The site on this Flavobacterium plasmid stabilization protein poses a problem of mixed chemistry. Its largely helical surface sets aliphatic and aromatic side chains among charged and polar ones, so a binder has to cover greasy patches without stranding polar groups away from water.

Target sequence: MGARNTEHKKSYTLEITDNYHFTLRQIVYYIAFEQKQPLNALKVGEGINKAMIKIVKNPLLYAECENIPTKTKMYREAGYKSWLNIFKVKSNEVTILGVISGKQKPNRFKKMTK

The starting design was a helical minibinder of 80 residues: MKKLSKKERKKYVKRYAKIYKKKKKSGKASNKEIAKALIDFILSAQKYGALLPEEEYDEFMKEVRKAFGFSEEELKKLFS

A model of the two together, with the target as the first chain:
């Protein structure tokens, strides 16, 4: 009874941190001004943001961020190309912590949890 | 419960497009400053758009891009 009655997905709330917006801006600025690819910068920024917005619908479908391991697997990642949206799932809350290159060192990932 | 109405979204896009166009027309701003203003506006629109339901995000961002109406050539010149 319960399993069939719980086919509806959990309802989650979404919190977007200032660090997400800051790190997104840094990525877009780098592509636009250092790589001199303004059209790609705008496309990438939109792609990262769209991937971020989708997380709240089913956050547990996304893999644990192995650079921030926990017993509950509460830190997870959602990718767009080579970038990863890093987020926390606790109770019914999804908190978007930031966006980072997947090639960054583990220490950079862990700093988002502070 | 309180969603942005179609009127509120148009007002938002109009305000940001006005700021960008004023900076562009001033004649005092460098190409880099104009390019930064454009990118800052798009990022601000994305931040605001993230408050919308997912279904409405794409439509909103289409309105944003349409309001600026720049060509790829113009954009490349700003970043050259």
């Amino acid at each position: 009874m319960g399993a069939r009655n719980t086919e509806h997905k959990k309802s989650y709330t979404l919190e977007i941190t200032d660090n997400y917006h800051f790190t997104l801006r840094q990525i877009v600025y780098y592509i636009a001004f250092e790589q001199k690819q303004p059209l790609n910068a705008l496309k990438v920024g939109e792609g990262i943001n769209k991937a971020m917005i989708k997380i709240v619908k089913n956050p547990l479908l996304y893999a644990e961020c192995e650079n921030i391991p926990t017993k509950t697997k509460m830190y997870r990642e959602a990718g767009y190309k080579s970038w990863l949206n890093i987020f926390k799932v606790k109770s019914n809350e999804v908190t978007i912590l930031g966006v980072i290159s997947g090639k960054q060192k583990p220490n950079r990932f862990k700093k988002m949890t502070k | 419960m309180k969603k942005l109405s179609k009127k509120e979204r148009k007002k938002y896009v109009k305000r940001y497009a006005k700021i960008y166009k004023k900076k562009k027309k001033s004649g005092k701003a460098s190409n880099k400053e104009i390019a930064k203003a454009l990118i800052d506006f798009i990022l601000s629109a994305q931040k605001y758009g993230a408050l919308l339901p997912e279904e409405e995000y794409d439509e909103f961002m289409k309105e944003v891009r349409k309001a600026f109406g720049f060509s790829e050539e113009e954009l490349k010149k700003l970043f050259s």

All structures and binding outcomes here were computed, and none came from an assay.

## Trial 1: A35G

A35G left predicted affinity about the same, and the starting design remained the running best. Alanine, in the binder's second helix, had rested against target F33, which glycine only grazed. That methyl group apparently contributed little.

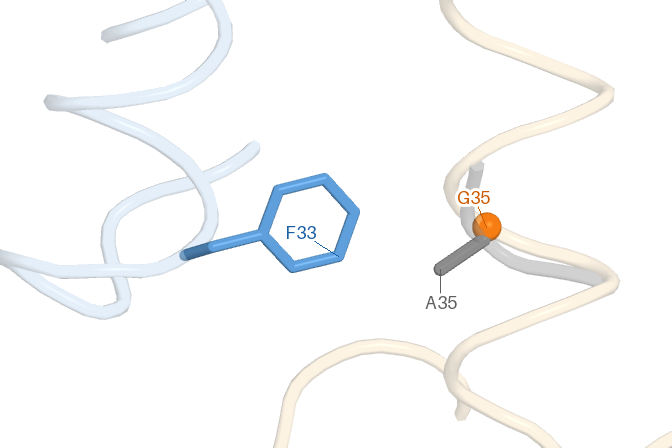
A35G beside target F33, with the old side chain in gray, the new in orange and target residues in blue. Here and below, any dashes link polar atoms that lie close in one sampled model; only those that persist from model to model count as bonds in the text.

## Trial 2: D40L+E72M

The modelled interaction became far weaker with D40L+E72M. Binder D40, in helix 2, had hydrogen-bonded to target Y29, and E72, in helix 4, had lain against target L39. The variant could not be placed reliably on the target, and this trial alone could not apportion the blame.

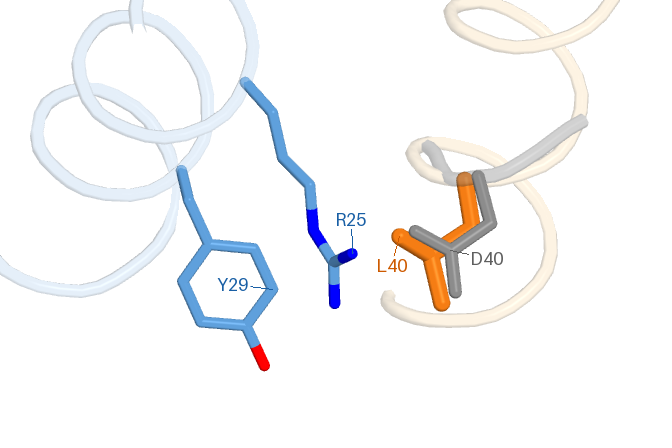
The D40L replacement with target R25 and Y29.

## Trial 3: R65K

R65K made no appreciable difference to predicted affinity and was not kept. The arginine in helix 3 had formed a salt bridge with target E46, whereas lysine found no steady partner. The bridge therefore seemed dispensable in this background.

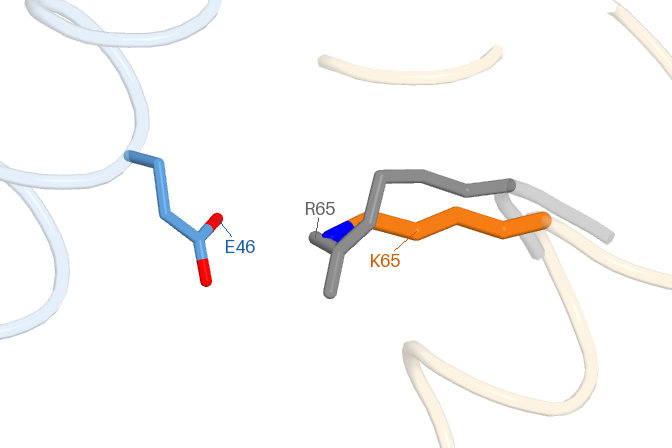
R65K with target E46.

## Trial 4: D40L

On its own, D40L gave far lower predicted affinity. Leucine could not reproduce the aspartate's hydrogen bond to target Y29, and again no dependable binding mode emerged. This replacement was enough to account for trial 2, and it suggested that the tyrosine needed a polar partner here.

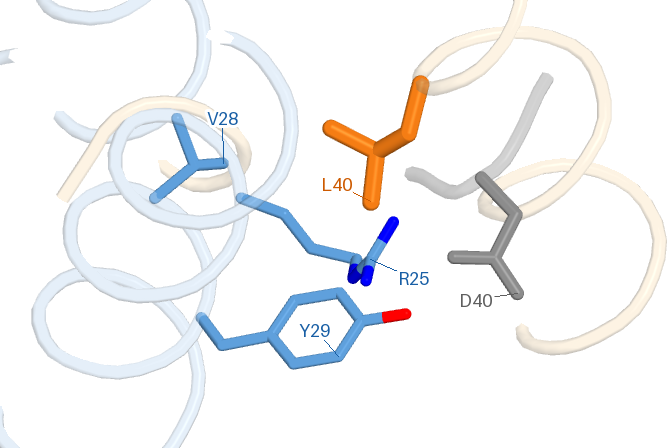
D40L, laid onto the earlier design's pose, with target R25, V28 and Y29.

## Trial 5: Y57W

Y57W weakened the modelled interaction. Tyrosine in helix 3 had hydrogen-bonded to target N49 while leaning on K50 and I53. Tryptophan touched these residues and target E46 but lost the hydrogen bond, so a larger ring was apparently a poor trade for the hydroxyl.

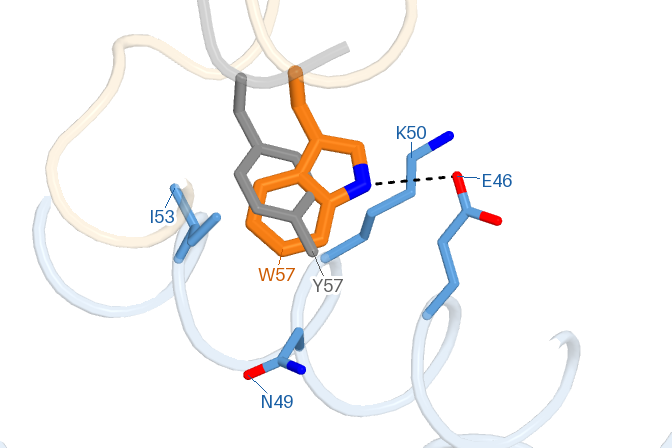
Y57W among target E46, N49, K50 and I53.

## Trial 6: L43A

Predicted affinity fell sharply with L43A. Leucine had reached from helix 2 to target L24, R25 and V28, and the alanine variant had no well-defined placement. Shortening the side chain probably removed hydrophobic packing that seated the helix.

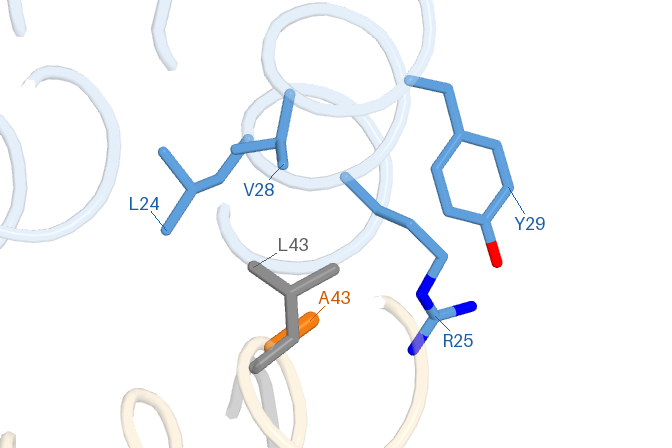
L43A with target L24, R25, V28 and Y29.

## Trial 7: Q46K

Q46K was expected to hurt binding badly. Lysine kept the backbone hydrogen bond between this helix 2 position and target N49, and added packing against target G45 and E46. Those contacts did not explain the loss, though partly burying a charge may have been costly.

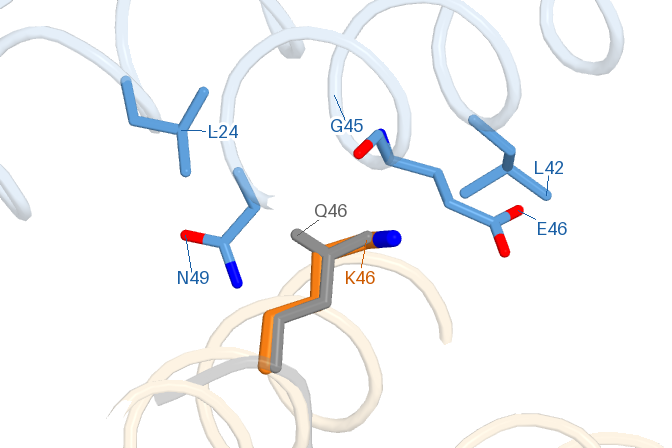
Q46K with target L24, L42, G45, E46 and N49.

## Trial 8: A50S+L51F

With A50S+L51F, predicted affinity was higher, and the pair became the running best. Binder A50, at the end of helix 2, had touched target I53, whereas serine hydrogen-bonded to target N49. In the adjoining loop, leucine had made no lasting contact, but phenylalanine reached L14 and I16 on a target strand, a suitably nonpolar surface for a ring.

Meanwhile, binder Q46 lost its backbone bond to target N49, and binder E54 its salt bridge to target K57. Either replacement, or both, could have supplied the net gain.

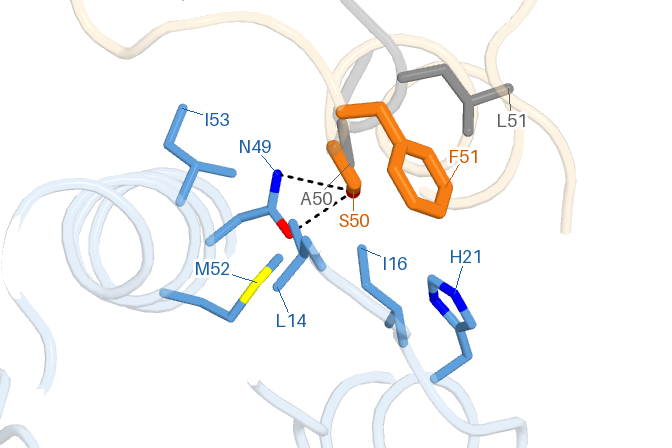
A50S+L51F with target L14, I16, H21, N49, M52 and I53.

## Trial 9: K36E

K36E lowered predicted affinity relative to the new running best. Lysine in helix 2 had lain against target F33; glutamate kept that contact and added packing and a backbone hydrogen bond with target Y29. However, binder L43 lost touch with target V28, and binder Y57 lost packing against target E46 and N49. These distant losses may have outweighed the local gain.

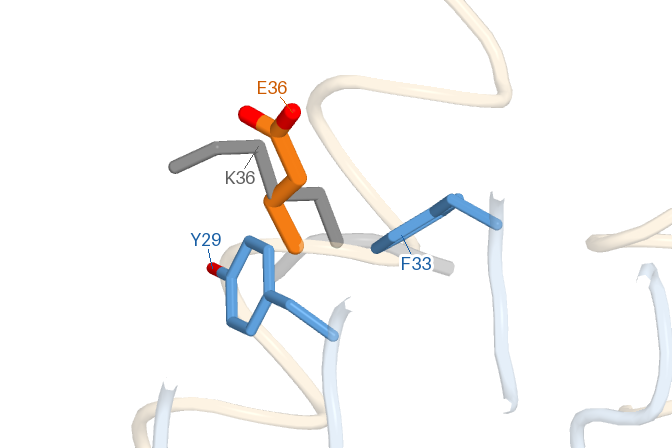
K36E beside target Y29 and F33.

## Trial 10: K76E

The modelled interaction grew stronger with K76E, which was carried forward. Lysine in helix 4 had had no stable partner, while glutamate settled against target L39. Elsewhere, binder K32 met target F33 and binder Q46 regained its backbone bond to target N49, although helix 3 lost some packing. No new salt bridge appeared, so the benefit may have come from better seating or from reducing the positive charge of a lysine-rich binder.

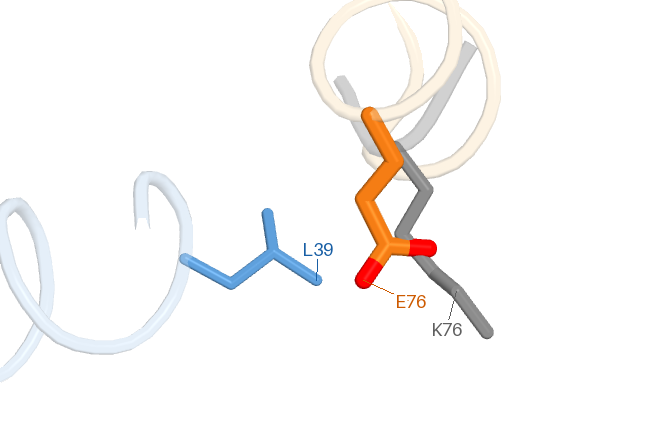
K76E beside target L39.

## Trial 11: Q46M

Q46M raised predicted affinity and joined the running best. Methionine retained the backbone hydrogen bond to target N49 and lay across target G45 and E46. Lysine had made the same contacts in trial 7 with the opposite result, which suggested that this spot suited a long, uncharged side chain.

Farther away, binder K2 gained a hydrogen bond to the backbone of target L14 and a salt bridge with target E15, and binder K36 touched target F33. These may also have contributed.

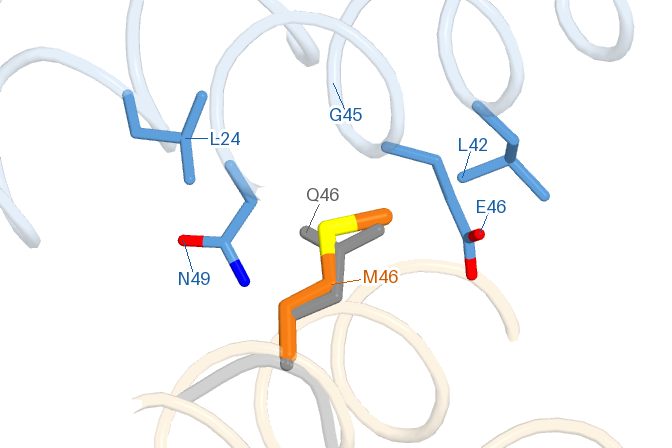
Q46M with target L24, L42, G45, E46 and N49.

## Trial 12: F51L

The reversion F51L made the modelled interaction much weaker. Leucine failed to hold the ring's contacts with target L14 and I16, and binder K2 let go of the same strand. Because S50 stayed in place, this trial isolated the value of phenylalanine in this background, while leaving the serine's own contribution unknown.

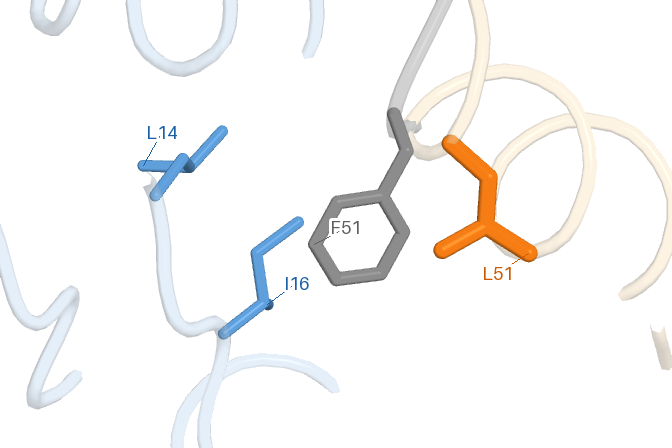
F51L with target L14 and I16.

## Trial 13: M46R

Predicted affinity was lower with M46R. Arginine formed a salt bridge with target E46 and a hydrogen bond to the backbone of target L42, but gave up methionine's contact with G45 and the backbone bond to N49. As with lysine, a positive charge seemed to fit poorly here, even with an acidic partner available.

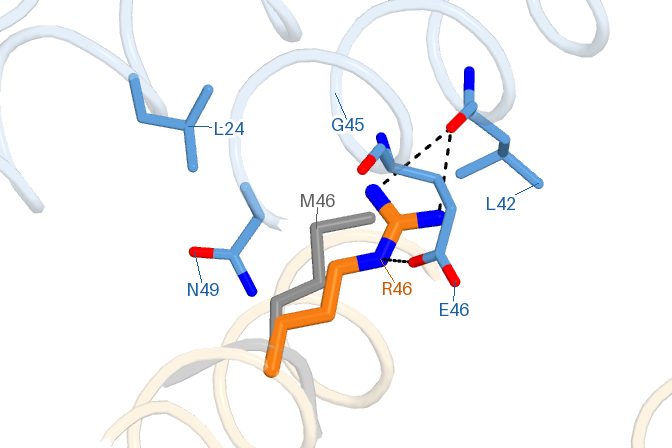
M46R with target L24, L42, G45, E46 and N49.

## Trial 14: L43Y

L43Y was expected to hurt binding. In the running best, leucine sat against target R25 and V28. Tyrosine hydrogen-bonded to the backbone of target H21 and touched L24, R25 and Y29, but left V28. Binder K36 also ended up near the like charge of target R25. Taken with the alanine result, this suggested a space best matched to leucine's size and shape.

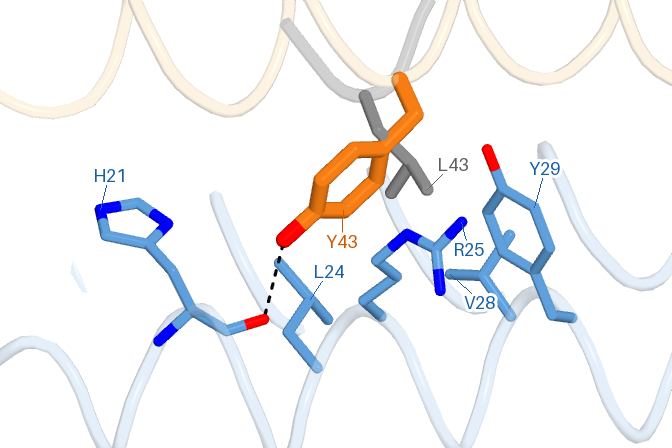
L43Y among target H21, L24, R25, V28 and Y29.

## Trial 15: A35V+L52I

A35V+L52I brought a large drop in predicted affinity. Valine still met target F33, as alanine had, while isoleucine in the binder's loop lost leucine's glancing contact with target I53. Binder I39 lost target L42, and K2 left the target strand. Either β-branched side chain might have disturbed the fit, but the modest local changes did not clearly explain so large an effect.

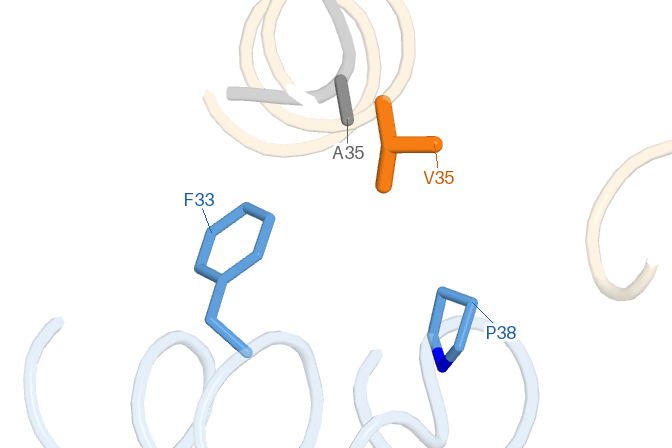
The A35V replacement with target F33 and P38.

## Trial 16: R65H+E72D

R65H+E72D left the modelled interaction far weaker. Histidine exchanged arginine's salt bridge with target E46 for a hydrogen bond, and aspartate kept glutamate's contact with target L39. Losing that bridge had been tolerated in trial 3, so it was unlikely to be the whole cause, and neither replacement could be singled out. Binder K2 again lost its contacts, as it had after several unrelated replacements, which suggested that they were fragile.

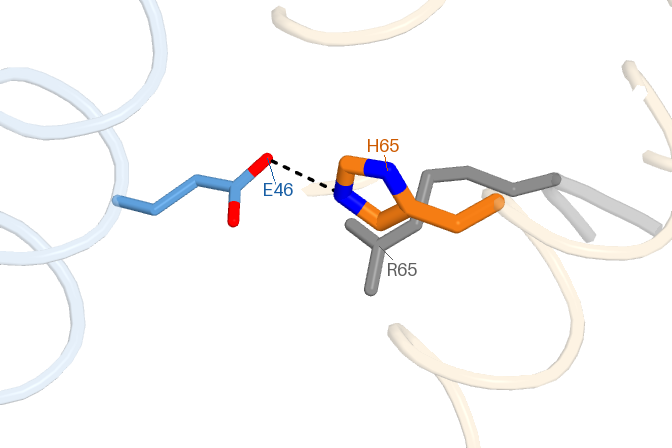
The R65H replacement with target E46.

## What this target wants from a binder

The overall best was the design from trial 11, carrying Q46M+A50S+L51F+K76E. Its predicted affinity was far higher than that of the starting design, and its interface was modelled with confidence.

Final sequence: MKKLSKKERKKYVKRYAKIYKKKKKSGKASNKEIAKALIDFILSAMKYGSFLPEEEYDEFMKEVRKAFGFSEEELEKLFS

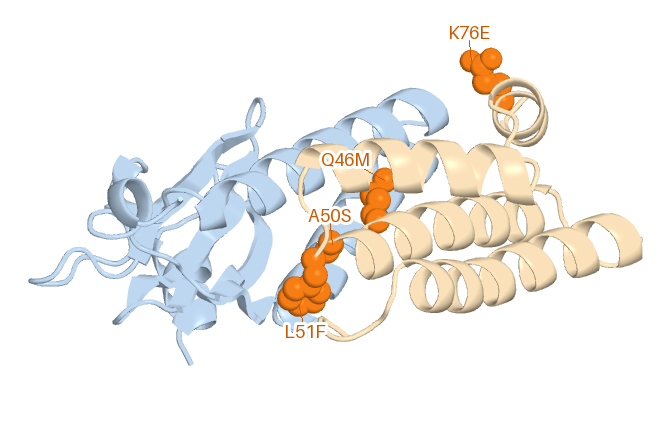
The whole final complex, with the target in pale blue, the binder in pale orange and the side chains that differ from the start as orange spheres.

Along binder helix 2, the predictions favored aspartate at 40 to hydrogen-bond with target Y29, leucine at 43 against target R25 and V28, and uncharged methionine at 46 over target G45 and E46. Beyond that helix, they favored phenylalanine at 51 to reach target L14 and I16, tyrosine at 57 to combine packing with a hydrogen bond to target N49, and glutamate over lysine at 76. Serine at 50 was compatible with this arrangement but was never tested alone.

The predictions disfavored leucine at binder position 40, alanine or tyrosine at 43, a positive charge at 46, leucine at 51, tryptophan at 57 and glutamate at 36, along with the pairs A35V+L52I and R65H+E72D. A new hydrogen bond or salt bridge did not by itself raise predicted affinity; it appeared to matter more that each side chain matched the size and polarity of its surroundings.